# Sequence Changes in a Nanobody Modelled Against the Adaptor ClpS

A tryptophan on a helix, the only one in the site, lies beside a phenylalanine, a histidine and several acidic residues on the surface considered here. The protein is the bacterial ATP-dependent Clp protease adaptor ClpS, which delivers certain proteins to the Clp protease for degradation. The binder is a nanobody, a single antibody domain that contacts its target largely through three loops, CDR1 to CDR3.

Nothing below was measured in a laboratory: the structures were computed, and each effect was called from a structure prediction model's own scoring of the interface. Residues are counted sequentially along each chain as shown.

Target, ClpS: MNSGWETYSPVVDEQTKTEKSPSDSTTLDSPMRVILFNDDIHTFDEVIAQLIKATGCTSSKAEALAWEVHTTGKAVCYEGELSECLRVSGVLEEIGLHTQIEP

Starting nanobody: QVQLVESGGGLVQAGGSLRLSCAASGATSSLYAMTWFRQAPGKEREFVAAVRWSSGSTTYLPSVKGRFTISRDNAKNTVYLQMSSLKPEDTAVYYCGGLRSSSFRSNLDYYYWGQGTQVTVSS

Backbone model:
């Protein structure tokens, strides 16, 4: 919102476009990502079990994700529509894991 | 209370193979996992592979998956890294690490470390 600037003209087309170009990646058509962060209070097995519960992935995938978070500090553990990312994040956070959803 | 000794490093041409060994002694039943990390000159130590001590589950750095295999010989308390299709980018000192805690926290102080073995891959 640019105060003092003429606001309606948007017309720009209906600018469906462009102005939203940086934010276009956050539209409903773009997948969102759930980021899982490292912490110092959980064990590997707790994290692996919760990843399987939240995402339905194989134990092998959950193990790989846990090792990635352990060795690098964070990992993308799920990609999907926002509603599913919110569900996955909520399940992970039931045991106090830290997550973030981003485009 | 755990001692780790790596061996098997050396010079090899690109496309070649090497098998690294890590002999563990001491209180090895307390380990959560055995790992390989590597460190190239001027870079930080990088995870390569892990095997869970109890379950045998394995995990690999994506760039080595399909070329490297970590395995364990229970009778010898020895972990191996079979490396094949080696590339110059694999040149590094390889370290065996024993993770002494099931803690998820990223902390290299939770590892026992060997002294390392040099792997050099020439073109």
């Amino acid at each position: 919102m640019n105060s003092g600037w003429e606001t309606y003209s948007p017309v720009v087309d209906e600018q469906t476009k462009t102005e939203k170009s940086p934010s276009d990646s956050t539209t409903l058509d773009s997948p969102m990502r759930v980021i899982l962060f490292n912490d110092d209070i959980h064990t590997f097995d707790e994290v692996i079990a919760q990843l399987i519960k939240a995402t339905g992935c194989t134990s092998s995938k959950a193990e790989a994700l846990a090792w990635e978070v352990h060795t690098t500090g964070k990992a993308v553990c799920y990609e999907g529509e926002l509603s599913e990312c919110l569900r996955v994040s909520g399940v992970l956070e039931e045991i106090g894991l830290h997550t973030q959803i981003e485009p | 209370q755990v001692q780790l000794v790596e061996s098997g490093g050396g010079l090899v041409q690109a496309g070649g193979s090497l098998r690294l060994s890590c002999a563990a002694s001491g209180a090895t039943s307390s380990l959560y996992a055995m790992t390989w990390f590597r460190q190239a000159p001027g870079k930080e130590r990088e995870f390569v592979a892990a095997v869970r001590w109890s379950s045998g589950s394995t995990t690999y750095l994506p760039s080595v998956k399909g070329r490297f295999t970590i395995s364990r010989d229970n009778a010898k308390n020895t972990v191996y890294l079979q490396m094949s299709s080696l590339k110059p980018e694999d040149t590094a000192v390889y370290y065996c690490g024993g993770l002494r805690s099931s803690s998820f926290r990223s902390n290299l102080d939770y590892y026992y470390w060997g002294q390392g073995t040099q792997v050099t891959v020439s073109s």

The tryptophan is Trp67 of the target. In the starting model it was met by the binder's Ala33, Thr35, Phe47, Ala50 and Thr59. CDR3 covered much of the rest, from target Asn38 to Thr43 and around His70. Each trial was compared with the working design, the best sequence so far.

## Trial 1: Y111E

Tyr111, in CDR3 of the binder, hydrogen-bonded to target His70. The mutation put a glutamate there. If Y111E were made, binding of this nanobody to ClpS would probably be severely compromised. In the model Glu111 held no steady contact with the target, although the neighbouring Tyr110 now rested against His70. The likely reason is that a smaller, charged side chain could not replace the tyrosine. The working design stayed as it was.

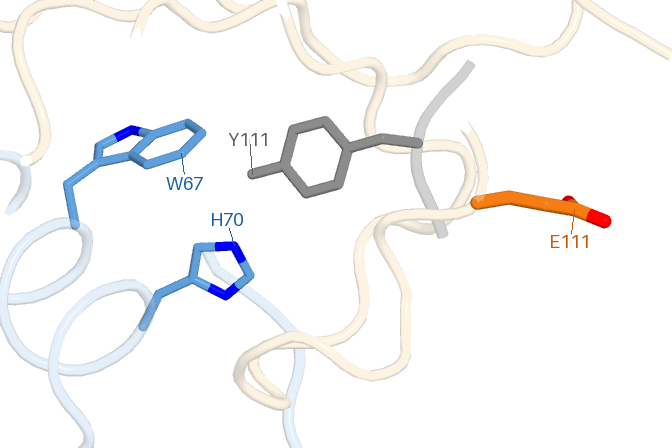
Close-up of Y111E with target residues Trp67 and His70; the old side chain is gray, the new one orange and the target's residues blue. Each close-up shows one of several predicted models, with close polar atoms joined by dashes; the text counts only contacts that most of the models share.

## Trial 2: R52H

Arg52, in CDR2, formed salt bridges with target Asp45 and Glu63 and lay against Glu63. The mutation made it a histidine. Predicted binding affinity following R52H turned out lower. His52 reached no steady contact with the target. Histidine is shorter than arginine and mostly uncharged at neutral pH, which probably explains the loss beside two acids. The working design was kept.

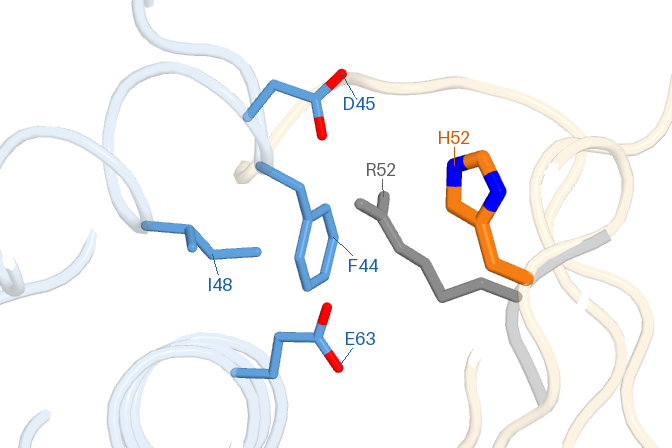
Close-up of R52H with target residues Phe44, Asp45, Ile48 and Glu63.

## Trial 3: R105K

Arg105, in CDR3, made a salt bridge to target Asp40 and lay against it, while its backbone hydrogen-bonded to Asp39 and His70. The mutation to lysine kept the positive charge. Predicted engagement of the target by the R105K variant persisted essentially unchanged. The salt bridge was no longer seen, but the contact with Asp40 and both backbone bonds remained, and binder Phe104 now also touched Thr43. The surviving contacts may account for the even result. The mutation was not carried forward.

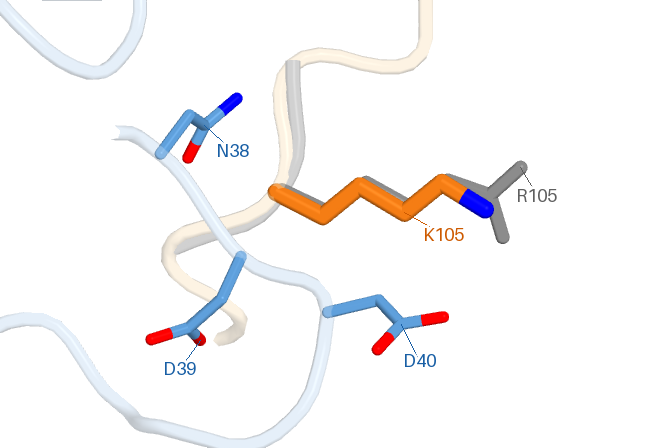
Close-up of R105K with target residues Asn38, Asp39 and Asp40.

## Trial 4: Y32R

Tyr32, in CDR1, sat against target Phe44. The mutation replaced its aromatic ring with the long, charged chain of arginine. If Y32R were made, binding to the target would probably be severely compromised. Arg32 found no steady partner on ClpS, and the binder's Arg52 moved into contact with Phe44 instead. Presumably a charged chain was a poor substitute for a ring beside an aromatic residue. The working design was unchanged.

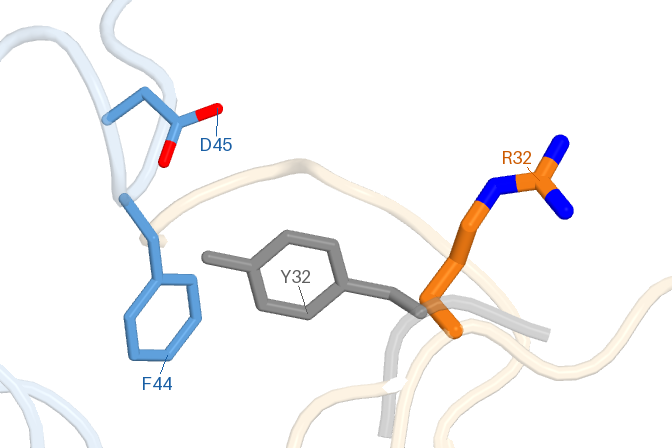
Close-up of Y32R with target residues Phe44 and Asp45.

## Trial 5: S103H

Ser103, in CDR3, made only glancing contact with target Asp40, His42, Phe44 and His70. The mutation introduced a larger histidine. Predicted affinity following S103H came out about the same. His103 grazed the same four residues and gained no firm contact, so the extra size apparently found nothing to hold. The working design continued without it.

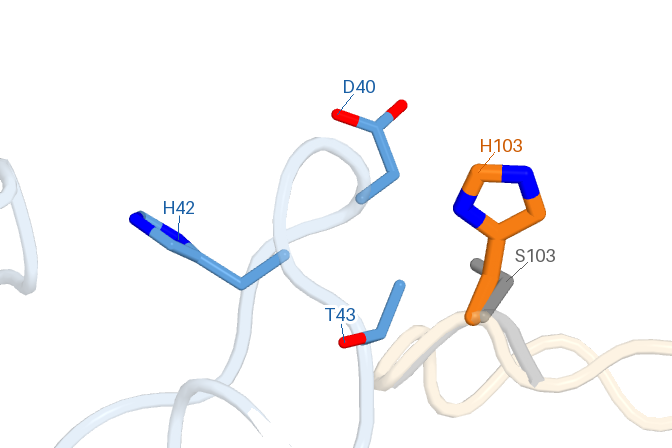
Close-up of S103H with target residues Asp40, His42 and Thr43.

## Trial 6: S106Y

Ser106, in CDR3, hydrogen-bonded to target Asn38 and, through its side chain, to the backbone of His70, which it also touched. The mutation brought in a tyrosine. Predicted engagement by the S106Y variant was essentially unchanged. Tyr106 stayed against His70 and bonded to it through its own backbone, but the bond to Asn38 was gone, as was the contact between binder Tyr32 and Phe44. Gains from the larger ring may have been offset by these losses. The serine was retained.

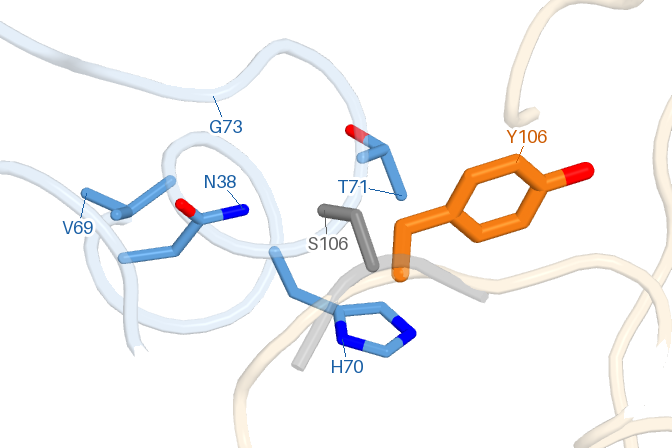
Close-up of S106Y with target residues Asn38, Val69, His70, Thr71 and Gly73.

## Trial 7: R105H

Arg105 was tested again, with its salt bridge to target Asp40 and its backbone bonds to Asp39 and His70 still in place. This mutation gave histidine. If R105H were made, binding would probably be left untouched, or nearly so. The salt bridge disappeared, while both backbone bonds persisted and His105 lay against Asp39 as well as Asp40. As with lysine, the model seemed to depend little on the salt bridge itself. The arginine remained in the working design.

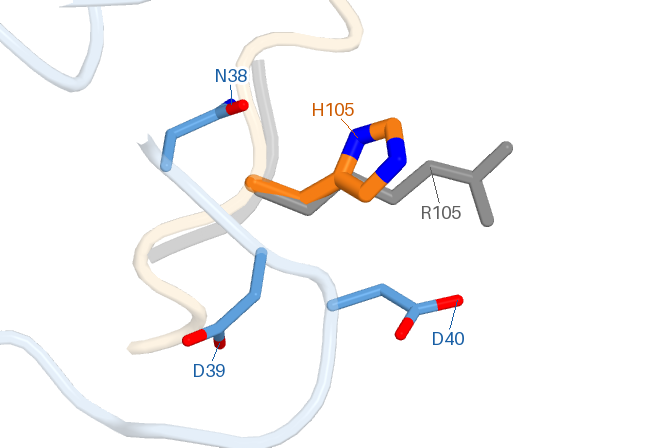
Close-up of R105H with target residues Asn38, Asp39 and Asp40.

## Trial 8: S103R

Ser103, with its light contacts to target Asp40, His42, Phe44 and His70, was next changed to arginine. Predicted binding affinity following S103R turned out about level. The new side chain did form a hydrogen bond, to the backbone of target Ile41, yet this brought no clear benefit; the contacts do not show why. The working design kept its serine.

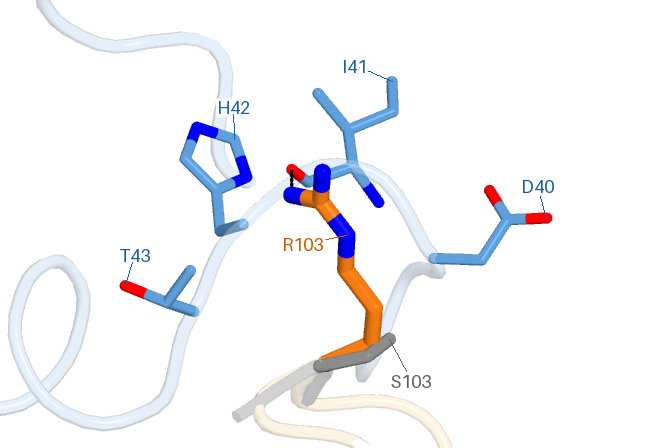
Close-up of S103R with target residues Asp40, Ile41, His42 and Thr43.

## Trial 9: T59M

Thr59, in CDR2, touched target Ala64 and Trp67. The mutation installed the longer, more hydrophobic methionine. Predicted engagement of ClpS by the T59M variant waned sharply. Met59 kept both neighbours and added Glu63, so the listed contacts do not explain the fall. The length of the side chain is one possible cause. The threonine stayed.

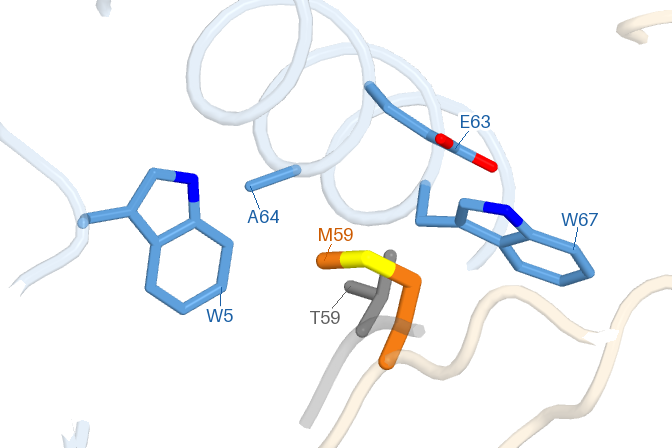
Close-up of T59M with target residues Trp5, Glu63, Ala64 and Trp67.

## Trial 10: R52I

Arg52, still bridging target Asp45 and Glu63, was changed to isoleucine, which has no charge. If R52I were made, binding would probably be compromised. Ile52 only grazed Trp67, and both salt bridges were lost. A hydrophobic side chain cannot answer two acids, which is the probable reason, and it agrees with the histidine result. The working design was not altered.

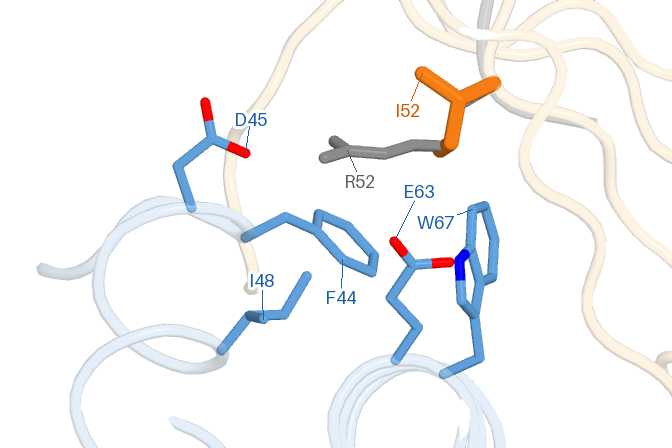
Close-up of R52I with target residues Phe44, Asp45, Ile48, Glu63 and Trp67.

## Trial 11: L99G

Leu99, in CDR3, lay against target Phe44. The mutation to glycine removed its side chain altogether. Predicted affinity following L99G fell steeply. The model could not place the binder with confidence, so no new contacts can be read. Losing a hydrophobic side chain beside Phe44 probably contributed. The leucine was kept.

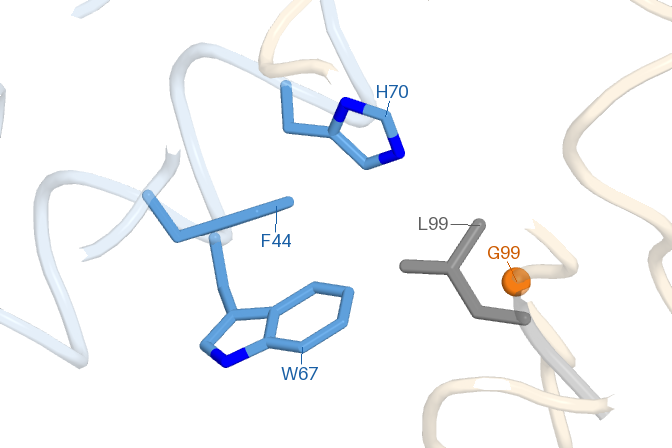
Close-up of L99G with target residues Phe44, Trp67 and His70.

## Trial 12: Y32F

Tyr32 was still in contact with target Phe44. The mutation to phenylalanine kept the ring and removed only its hydroxyl group. Predicted engagement of the target by the Y32F variant intensified. Phe32 touched Phe44 just as the tyrosine had, so the contacts alone do not explain the gain; a less polar ring may simply suit this aromatic neighbour better. Y32F was carried forward into the working design.

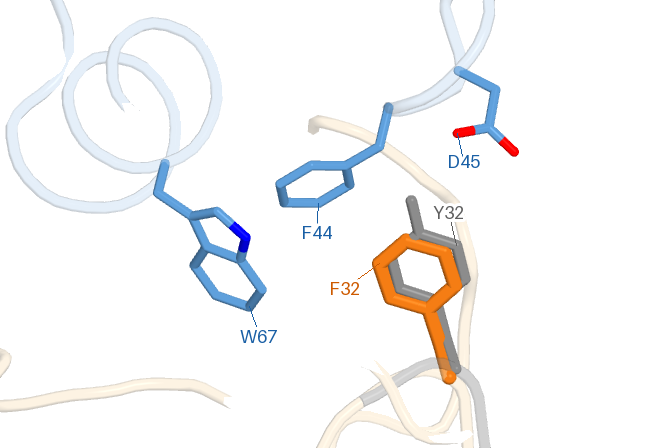
Close-up of Y32F with target residues Phe44, Asp45 and Trp67.

## Trial 13: F32D

The newly adopted Phe32, resting against target Phe44, was changed to aspartate. If F32D were made, binding would probably be severely compromised. No confident placement of the binder emerged, so there were no contacts to compare. A small, negatively charged side chain offers no ring to Phe44, the likeliest cause. Phe32 remained in the working design.

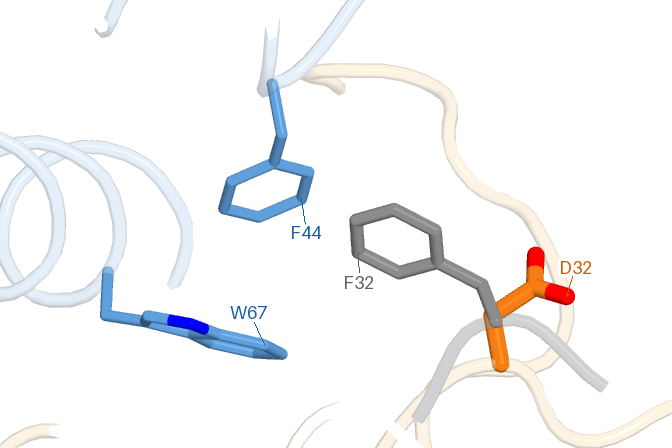
Close-up of F32D with target residues Phe44 and Trp67.

## Trial 14: T59V

Thr59, against target Ala64 and Trp67, was changed to valine, which is similar in size but lacks the hydroxyl. Predicted binding affinity following T59V was about the same. Val59 touched Glu63, Ala64 and Trp67, and binder Ser57 gained a hydrogen bond to Glu63. The similar size of the two side chains may be why little changed. The threonine was retained.

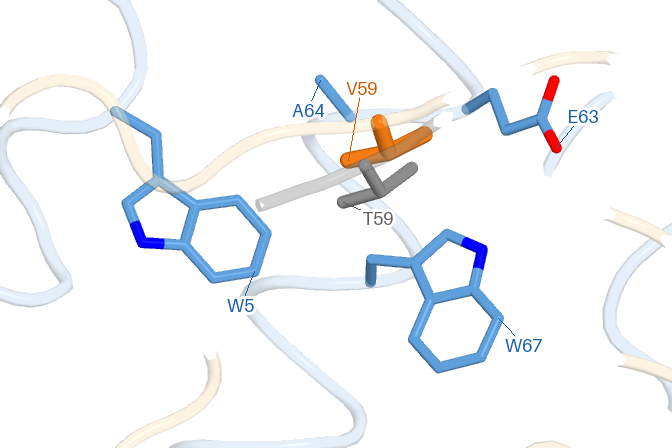
Close-up of T59V with target residues Trp5, Glu63, Ala64 and Trp67.

## Trial 15: F104M

Phe104, in CDR3, touched target Asn38, Val47, Ala66, Val69 and His70, and its backbone bonded to His42 and His70. The mutation exchanged the rigid ring for methionine's flexible chain. Predicted engagement of ClpS by the F104M variant intensified greatly. Met104 lay against His42, Thr43, Phe44, Val47, Ala66, Val69 and His70, and its backbone bonded to Asn38, His42 and His70. Backbone bonds from Arg105 to Asp39 and His70 were lost, as was Ser106's bond to Asn38. The slimmer, flexible side chain probably fitted better among these residues. F104M joined Y32F in the working design.

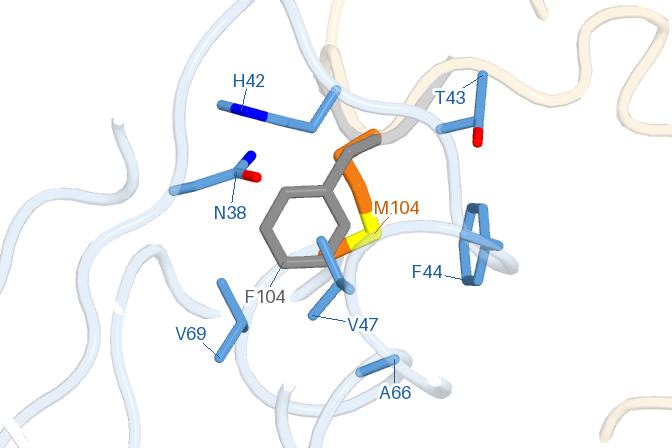
Close-up of F104M with target residues Asn38, His42, Thr43, Phe44, Val47, Ala66 and Val69.

## Trial 16: S106F

In the updated design, Ser106 only skimmed target Asn38 and His70. The mutation supplied a phenylalanine. If S106F were made, binding would probably be improved. Phe106 settled against His70, and this added aromatic contact is the likely reason. The earlier tyrosine made no clear difference, but it was tried before Y32F and F104M, so the two rings cannot be compared cleanly. S106F was carried forward.

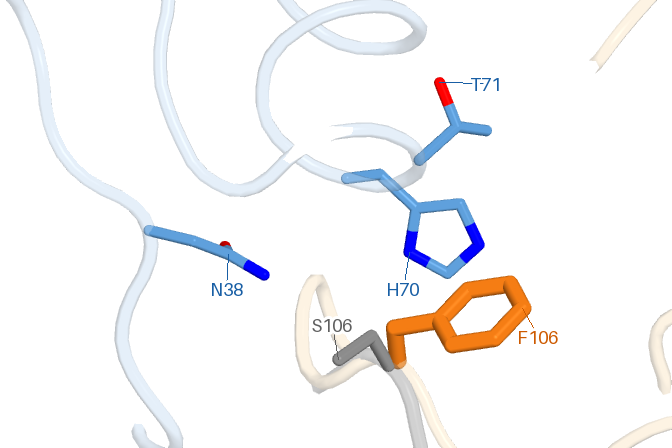
Close-up of S106F with target residues Asn38, His70 and Thr71.

## Trial 17: L99Y

Leu99 now touched both Phe44 and Trp67 of the target. The mutation replaced it with the bulkier, more polar tyrosine. Predicted affinity following L99Y turned out far lower. Tyr99 kept Phe44 and gained His70 but lost Trp67. The larger side chain probably suited this spot poorly. The working design held on to its leucine.

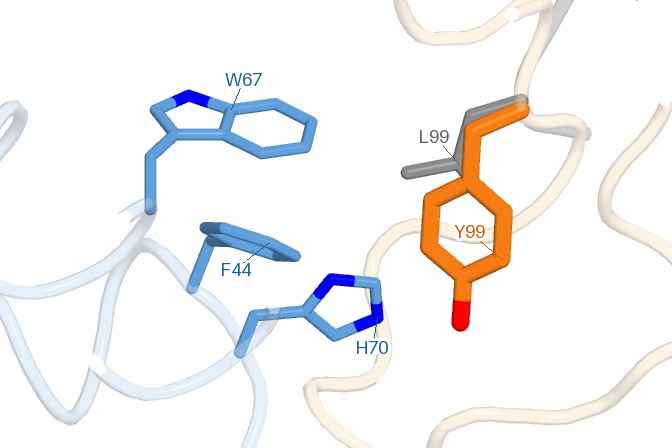
Close-up of L99Y with target residues Phe44, Trp67 and His70.

## Trial 18: M104F

Met104, with its broad contacts from target His42 to His70, was returned to phenylalanine, now alongside Phe32 and Phe106. Predicted engagement by the M104F variant waned markedly. Phe104 touched Asn38, Val47, Ala66 and Val69, but no longer lay against His42, Thr43, Phe44 or His70. Binder Ser102 gained contact with Thr43, and Arg105 regained its backbone bond to Asp39. The narrower set of side-chain contacts probably mattered more than those gains. The methionine stayed.

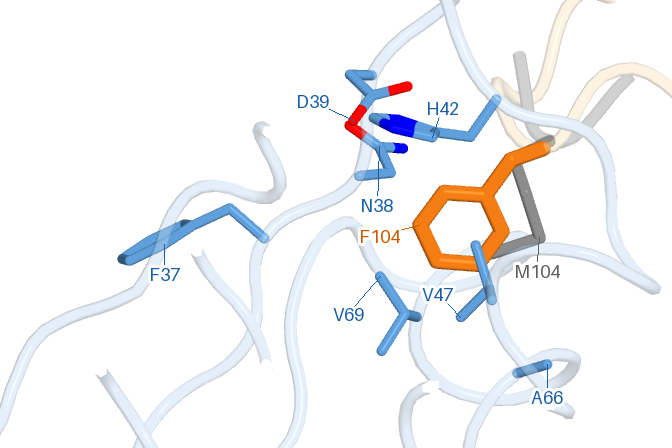
Close-up of M104F with target residues Phe37, Asn38, Asp39, His42, Val47, Ala66 and Val69.

## The final design

The best design overall carried Y32F/F104M/S106F, and its predicted binding was far better than that of the starting nanobody. Each of the three mutations had been tested singly on the working design of its time.

Final nanobody: QVQLVESGGGLVQAGGSLRLSCAASGATSSLFAMTWFRQAPGKEREFVAAVRWSSGSTTYLPSVKGRFTISRDNAKNTVYLQMSSLKPEDTAVYYCGGLRSSSMRFNLDYYYWGQGTQVTVSS

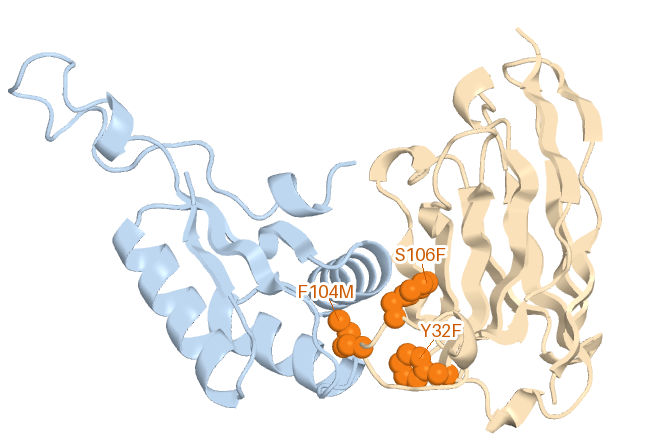
The whole final complex, with the target in pale blue, the binder in pale orange and the side chains that differ from the start as orange spheres.

## What this target wants from a binder

The predictions favor a mostly hydrophobic centre with charge placed at its edge. Position 104 mattered greatly: methionine was strongly preferred to phenylalanine in both directions, among target residues from His42 to His70. Position 32 wants an aromatic side chain against Phe44, phenylalanine ahead of tyrosine, and arginine or aspartate should be avoided. Position 99 wants leucine near Phe44 and Trp67, since both glycine and tyrosine were far worse.

At position 52, arginine is favored facing Asp45 and Glu63; neither histidine nor isoleucine replaced it. Tyrosine at 111 appears important for His70, though only glutamate was tried instead. Phenylalanine at 106 helped against the same histidine, but only in the later design, and tyrosine's value there remains open.

Position 59, beside Trp67, accepted threonine or valine but not the longer methionine. Positions 103 and 105 were tolerant, and even new or lost polar contacts there changed little. Binder residues Ala33, Thr35, Phe47 and Ala50 also met Trp67 but were never varied, so their preferences are unknown. In short, the predictions favor hydrophobic side chains of the right shape around Phe44 and Trp67, an arginine for the acidic pair, and no charge where a ring is needed.